Changing an antibody Fv against a DUF4258 domain-containing protein

The starting design was an antibody Fv modelled against a DUF4258 domain-containing protein from Desulfonatronovibrionaceae. All structures and binding effects here are computational predictions, and none was measured experimentally.

Target sequence: MSPKPVTIIPIARKKLSQRGVDESMVFETIQEPDQLVEGTKGRAVAQRKYFFDDTIYLLRVVYEEEDNQLTVITGYFTSQVSRYWEEQQHED

Starting design: VH: QVQLVESGGGVVQPGRSLRLSCAASGFTLSEYSMHWVRQAPGKGLEWVAVIRRFGGTKYYADSVKGRFTISRDNSKNTLYLQMNSLRAEDTAVYYCARKSPPSEYSVNGLDIWGQGTMVTVSS VL: DIQMTQSPSTLSASVGDRVTITCRASQSIYDLLAWYQQKPGKAPKLLIYKASNLQSGVPLRFSGSGSGTEFTLTISSLQPDDFATYYCQQNLPYTTFGQGTKVEIK

The predicted pose of the binder on its target:
């Protein structure tokens, strides 16, 4: 499986900047998510735990998947990890 | 001590199968993205596969896609690489490696490597 | 498809020399770049993560710099233990290594 290129559209870039979310963390989260979950309106959410100042935060990156690319819609950190974290059983 | 130990390498004929194991100690394997990286004799490093942490999605290099399967057994804290339809160009030392998550360790590289296990595919 | 190109492929140097190795990505990878050292018969060892951060236990003579598409690894004063092959690696999209730079004694 070949990864799709990731595009951050100008409006998303503005939102990320306003929220203090590094674009490098957005790319890291899409490429190495802890979980991929279904969002609303056909969007997907890549989410990854980060550790800042003794607190675990969840970076949630909302994106749309197309045939040839992934388009970032928005991203944000939340300390409410348990609200969004899905307990999963995966075959290994 | 944090350690990875590969095993299962050997000499096999083309078209045959081989399963590599990578036993982890000193950490919980399922909490990390785990990789296989290979190195043909006298050549550079070539990434092979990843299984992402927390029951994660698997990805493969194009050169092995459809032939190799990465997996792990969390109860044995062991990573596997099932190699089917082996070819001469698969001859290499195979390393398993741990990717440290930046949020927990402030590291985004492959911070722990095993010693490697040699796979030779020849007639 | 991100390609990683290292230069030079081989470098001859003397103990005490300042050594610089360059890694270029075909598109921006931000600071998501690592450097590894590998000696013959041994596994690679992580030196630098996130372009410029020294891994624990790595001598201070090693440093990394750069962001976007161009990165450098510098050894300020080459020591006998530093004759090895060095690889860069990027995370975008997954994992791609440079072809390696062999540092040899002059």
């Amino acid at each position: 499986m070949s990864p799709k290129p990731v595009t951050i559209i100008p409006i998303a870039r503005k939102k990320l900047s306003q929220r203090g979310v590094d674009e490098s963390m957005v790319f890291e989260t899409i490429q190495e998510p802890d979980q991929l979950v279904e969002g609303t309106k056909g969007r997907a959410v890549a989410q990854r735990k980060y550790f800042f100042d003794d607190t675990i935060y969840l970076l949630r990156v909302v994106y749309e998947e197309e045939d040839n690319q992934l388009t970032v819609i928005t991203g944000y950190f939340t300390s409410q990890v348990s609200r969004y974290w899905e307990e999963q059983q995966h075959e290994d | 001590q944090v350690q990875l130990v590969e095993s299962g390498g050997g000499v096999v004929q083309p078209g045959r199968s081989l399963r590599l194991s990578c036993a982890a100690s000193g950490f919980t394997l399922s909490e990390y993205s785990m990789h296989w990286v290979r190195q043909a004799p006298g050549k550079g490093l070539e990434w092979v596969a990843v299984i992402r942490r927390f029951g994660g999605t698997k990805y493969y290099a194009d050169s092995v896609k459809g032939r190799f399967t990465i997996s792990r057994d969390n109860s044995k804290n062991t990573l596997y690489l099932q190699m089917n339809s082996l070819r001469a160009e698969d001859t290499a030392v195979y390393y398993c490696a741990r990717k440290s998550p930046p949020s927990e360790y402030s590291v985004n590289g492959l911070d722990i490597w095993g010693q490697g296990t040699m796979v030779t595919v020849s007639s | 498809d991100i390609q990683m190109t290292q230069s030079p492929s081989t470098l001859s140097a003397s103990v005490g020399d300042r050594v610089t190795i360059t890694c270029r990505a075909s598109q921006s990878i931000y600071d998501l770049l690592a450097w590894y050292q590998q000696k013959p018969g041994k596994a690679p060892k992580l030196l630098i993560y996130k372009a410029s951060n020294l891994q624990s236990g790595v001598p201070l003579r090693f440093s990394g710099s750069g962001s976007g598409t161009e990165f450098t690894l510098t050894i300020s004063s080459l020591q006998p233990d530093d004759f090895a092959t060095y690889y860069c690696q990027q995370n975008l999209p997954y994992t791609t290594f440079g072809q390696g730079t062999k540092v040899e004694i002059k």

Numbering runs sequentially along each chain. Binder residues carry a VH or VL label, and unlabelled residues belong to the target.

VL lay along a target helix, with VL Tyr30 against Glu23, Ser24 and Phe27, and VL Leu92 and VL Pro93 against Gln31. VH met the acidic stretch that follows, where VH Lys99 paired with Glu32 and VH Arg53 with Asp34. Nearby, VH Phe54 rested on Asp34 and Trp85, while VH Tyr59 and VL Tyr94 touched the target's N-terminus.

The variant VL L92Y + VL P93Y was predicted to bind worse than the start. Both original CDR-L3 residues had touched Gln31, and VL Pro93 also met Pro3. With adjacent tyrosines there, no reliable binding pose emerged, so neither change could be judged separately.

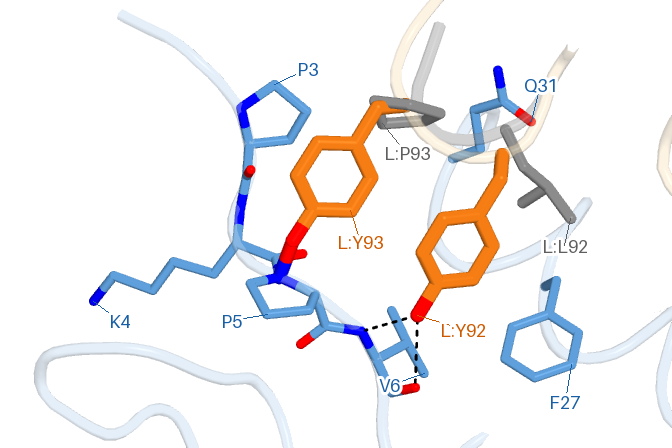
VL L92Y + VL P93Y near target Pro3, Phe27 and Gln31, with old side chains gray, new ones orange and target residues blue. Dashes in these pictures mark polar contacts in a single prediction; the text follows the consensus of the predictions, so the two can differ.

VH P101E + VL Y30S underperformed the start in silico. VH Pro101 had made no consistent contact, whereas VL Tyr30 had covered part of the helix and hydrogen-bonded to Glu23. The variant's placement was uncertain. Losing the ring may have mattered, but so may replacing a rigid proline in CDR-H3.

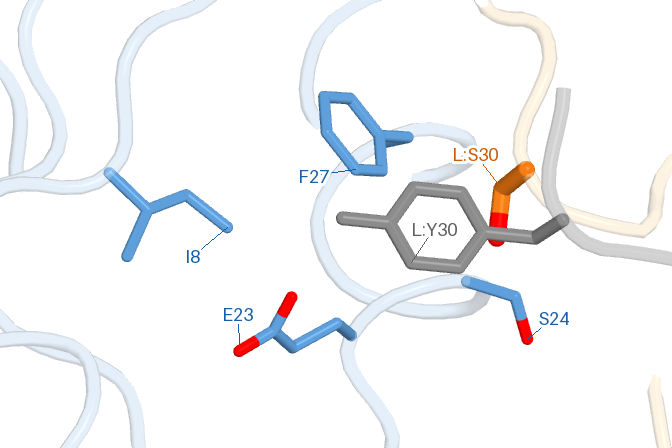
VL Y30S beside target Ile8, Glu23, Ser24 and Phe27.

With VL P93Y alone, the modelled interface improved greatly, and this became the working design. Where proline had touched Pro3 and Gln31, tyrosine lay against Pro5, Val6 and Phe27 and hydrogen-bonded to the Val6 backbone. A ring tipped with a hydroxyl suits such a nonpolar patch with an exposed backbone group. Elsewhere, VH Phe54 reached Leu36 and VH Tyr105 reached Phe51, while VL Leu92 left Gln31. The result also implicates VL L92Y in the earlier pair's decline.

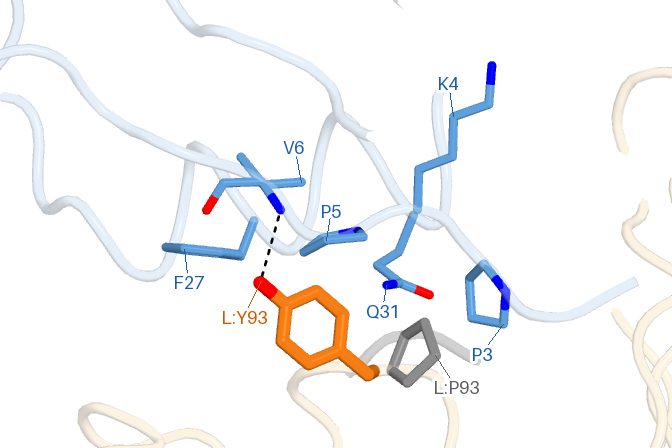
VL P93Y among target Pro3, Pro5, Val6, Phe27 and Gln31.

VH F54Y + VH E104K was predicted to be deleterious, and the working design stayed as it was. VH Tyr54 kept the phenylalanine's contacts with Gln35 and Leu36, added Pro33 and Asp34, and hydrogen-bonded to the Leu36 backbone. VH Glu104 had only grazed Arg48, and the lysine lay against Phe51 and Phe52. However, VH Tyr105 lost Phe51, VL Lys50 lost Glu28, and VH Arg53 lost a hydrogen bond to the Pro33 backbone. Those losses may have outweighed the local gains.

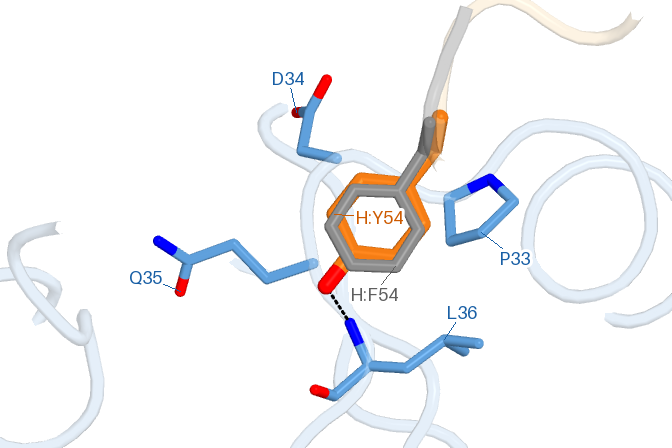
VH F54Y beside target Pro33, Asp34, Gln35 and Leu36.

For VH F54S + VL L32E, predicted binding was far worse. The changes removed the ring from Gln35 and Leu36 and the leucine from Ser24 and Glu28, and the model found no convincing arrangement. Serine offers little packing surface, and a glutamate beside Glu28 could be repelled, so either might have contributed.

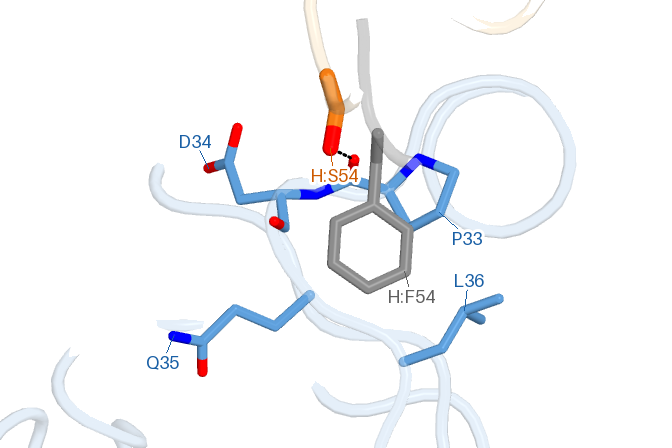
VH F54S near target Pro33, Asp34, Gln35 and Leu36.

On its own, VH E104K underperformed the working design by a wide margin, leaving no dependable pose. The glutamate's faint contact with Arg48 hardly explains so large an effect, although reversing a charge near that arginine could be unfavorable. This made the lysine the likelier liability in its earlier pairing with VH F54Y.

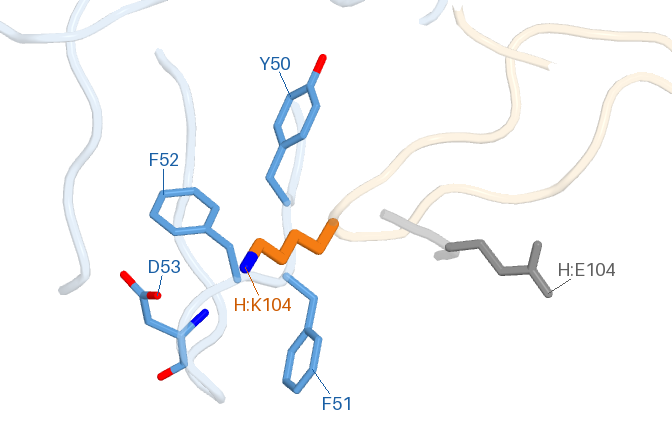
VH E104K, overlaid on the earlier design's pose, near target Tyr50, Phe51, Phe52 and Asp53.

VL Y93M was predicted to bind worse. Methionine held on to Pro5 but gave up Val6, Phe27 and the backbone hydrogen bond, while VH Pro102 gained contact with Arg48. A flexible nonpolar chain apparently could not replace the tyrosine's flat ring and hydroxyl.

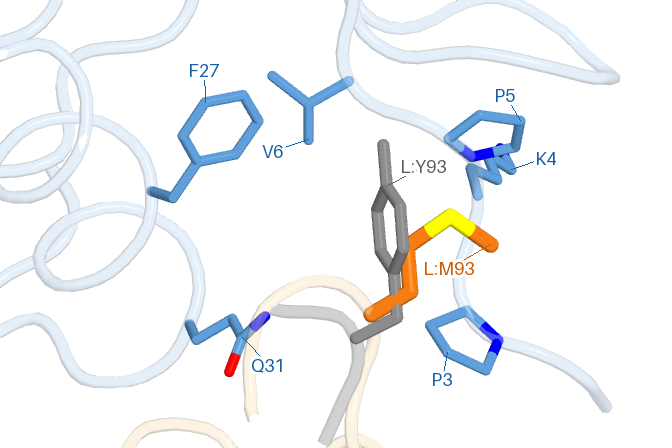
VL Y93M among target Pro3, Pro5, Val6 and Phe27.

The modelled interface deteriorated with VH Y59K + VL Y94H. VH Tyr59 had covered Met1, Ser2 and Pro3, but lysine found no lasting partner. VL Tyr94 had touched Pro3 and hydrogen-bonded to Gln31, whereas the histidine made a hydrogen bond to Glu32 through its own backbone. The Fv also sat differently, so these shifts cannot be read as purely local effects.

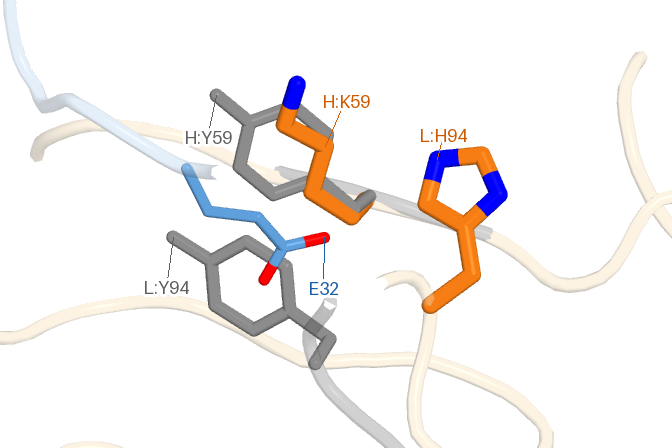
VL Y94H + VH Y59K with target Glu32, the old binder overlaid on the new pose.

VH R53Y was predicted to be strongly deleterious. Arginine had formed a salt bridge with Asp34 and a hydrogen bond to the Pro33 backbone. With tyrosine, the complex could not be placed with confidence, suggesting that this acidic stretch needs a positive partner more than a ring.

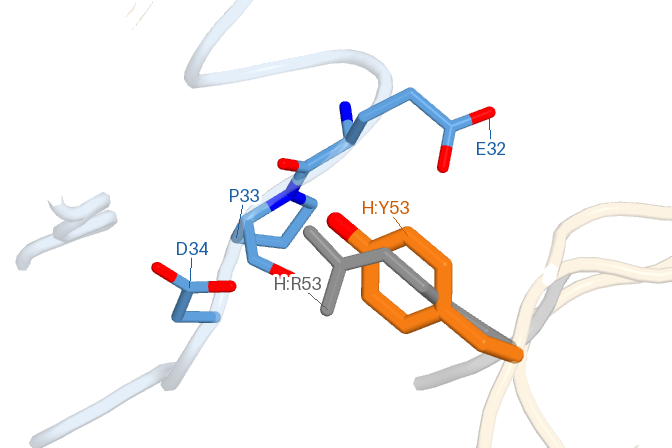
VH R53Y, overlaid on the earlier design's pose, beside target Glu32, Pro33 and Asp34.

VH Y59E + VH E104D also fared far worse in silico and gave no trustworthy pose. A carboxylate is probably a poor substitute for a ring lying across Met1, Ser2 and Pro3. The aspartate kept the charge near Arg48 on a shorter side chain, and its share of the decline is unknown.

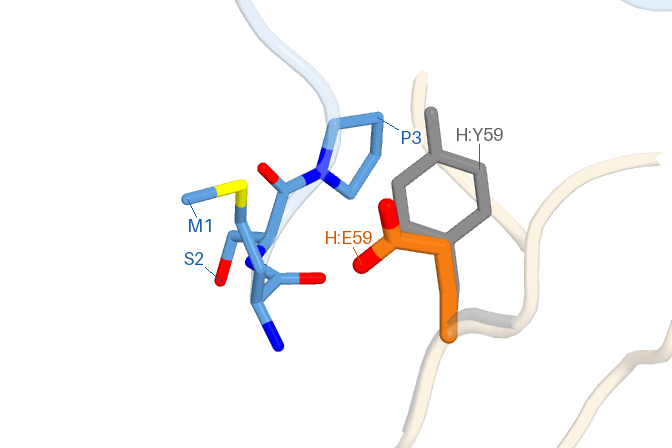
VH Y59E, overlaid on the earlier design's pose, near target Met1, Ser2 and Pro3.

With VH K99G + VL Y93V, the modelled interface deteriorated sharply. VH Lys99 had been only in marginal contact with Glu32, and glycine made no sustained contact. Valine left the patch of Pro5, Val6 and Phe27 and merely brushed Gln31. VL Lys50 also came away from Glu28.

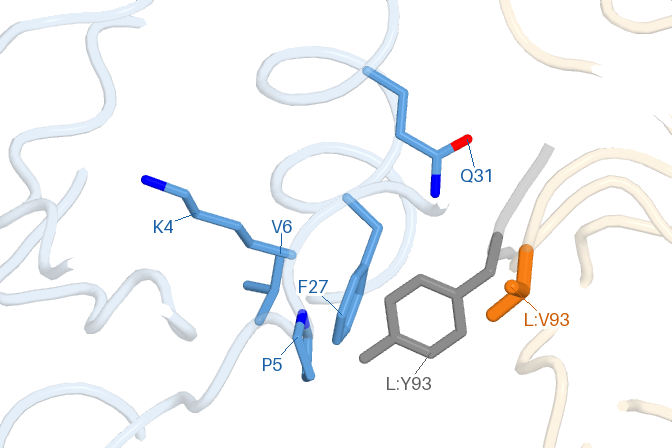
VL Y93V near target Pro5, Val6, Phe27 and Gln31.

VL Y93V alone was likewise predicted to bind far worse, so the glycine was not needed for a large decline. Valine again just skimmed Gln31. It seems too short to reach the nonpolar patch, and it has no hydroxyl to offer the Val6 backbone.

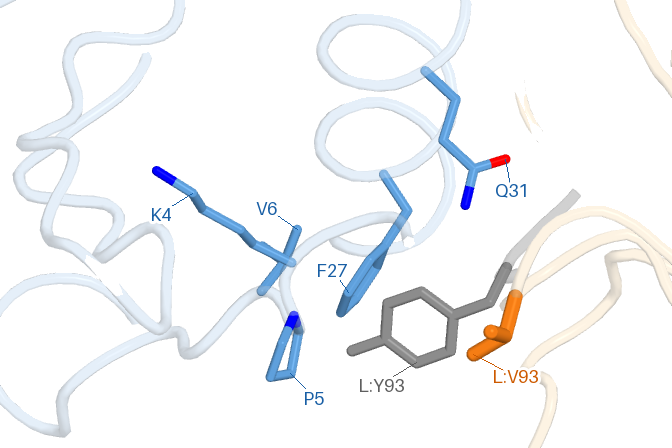
VL Y93V with target Lys4, Pro5, Val6, Phe27 and Gln31.

VH F54Y + VL Y94T outperformed the working design substantially in silico, and both changes were carried forward. VH Tyr54 again extended the phenylalanine's packing across Pro33 to Leu36 and hydrogen-bonded to the Leu36 backbone, now adding a hydrogen bond to His90. VL Thr94 kept Pro3 but gave up the tyrosine's hydrogen bonds to Gln31. VH Arg52 gained a hydrogen bond to Gln31 and contact with Glu32, and VL Tyr93 reached Pro3. The smaller threonine may have made room for these neighbors, but neither change was tested alone.

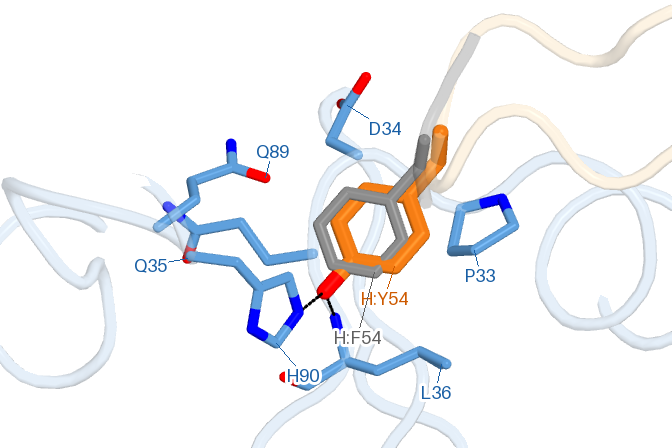
VH F54Y beside target Pro33, Asp34, Gln35, Leu36 and His90.

VH R53G + VH E104T was predicted to be highly deleterious, with no well-defined pose. By then VH Arg53 bridged Glu32 and Asp34, despite lying near the like-charged Arg48, while VH Glu104 only skirted Tyr50 and Phe51. Losing the salt bridges is a plausible cause, consistent with VH R53Y, though the threonine may have contributed.

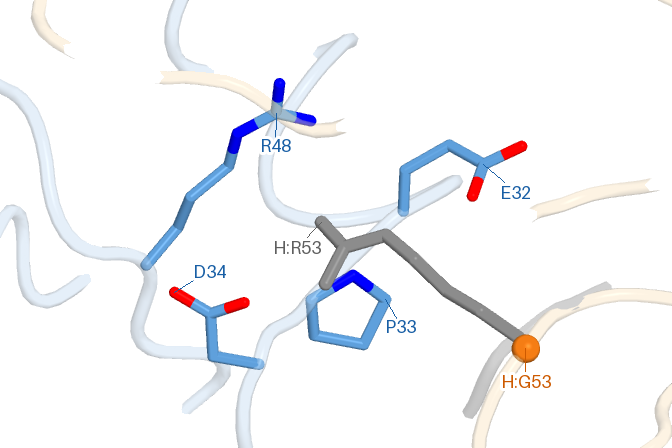
VH R53G, overlaid on the earlier design's pose, near target Glu32, Pro33, Asp34 and Arg48.

VH Y59M was predicted to bind much worse. Methionine retained Pro3 but lost Met1 and Ser2. VH Arg52 also lost its hydrogen bond to the Gln31 side chain, and VH Arg53 lost its bonds to Glu32. The tyrosine may therefore both cover the N-terminus and steady the neighboring arginines.

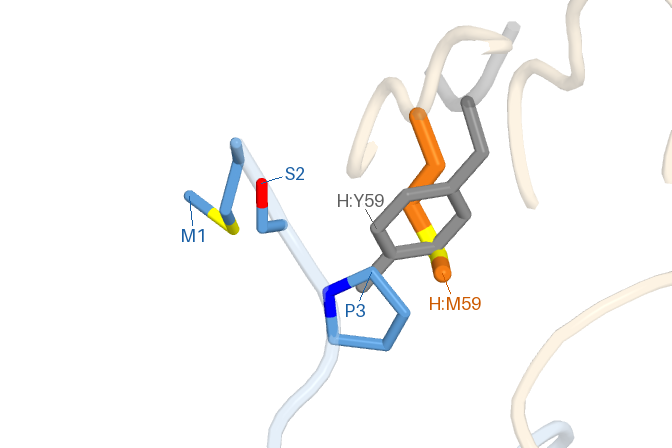
VH Y59M beside target Met1, Ser2 and Pro3.

The best design overall carried VH F54Y + VL P93Y + VL Y94T. It had a confidently modelled interface and was predicted to bind far better than the start.

Final design: VH: QVQLVESGGGVVQPGRSLRLSCAASGFTLSEYSMHWVRQAPGKGLEWVAVIRRYGGTKYYADSVKGRFTISRDNSKNTLYLQMNSLRAEDTAVYYCARKSPPSEYSVNGLDIWGQGTMVTVSS VL: DIQMTQSPSTLSASVGDRVTITCRASQSIYDLLAWYQQKPGKAPKLLIYKASNLQSGVPLRFSGSGSGTEFTLTISSLQPDDFATYYCQQNLYTTTFGQGTKVEIK

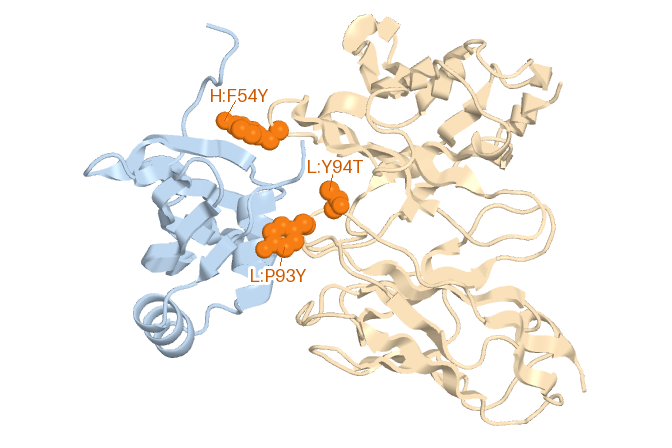
The whole final complex, with the target pale blue, the binder pale orange and side chains differing from the start as orange spheres.

Against this target, the predictions most clearly favor tyrosine at VL 93, covering Pro3, Pro5, Val6 and Phe27 and bonding to the Val6 backbone. They also favor tyrosine at VH 59 over the N-terminus, and the combination of tyrosine at VH 54, against Pro33 to Leu36, with threonine at VL 94. The acidic Glu32 and Asp34 appear to need positive partners, especially arginine at VH 53, supported by VH Arg52 and VH Lys99. Along the helix, the best model retains VL Tyr30, VL Leu32 and a salt bridge from VL Lys50 to Glu28, though none was tested singly.

The predictions disfavor proline, methionine or valine at VL 93, methionine at VH 59, loss of the charge at VH 53, lysine at VH 104, and a tyrosine at VL 92 beside VL Tyr93.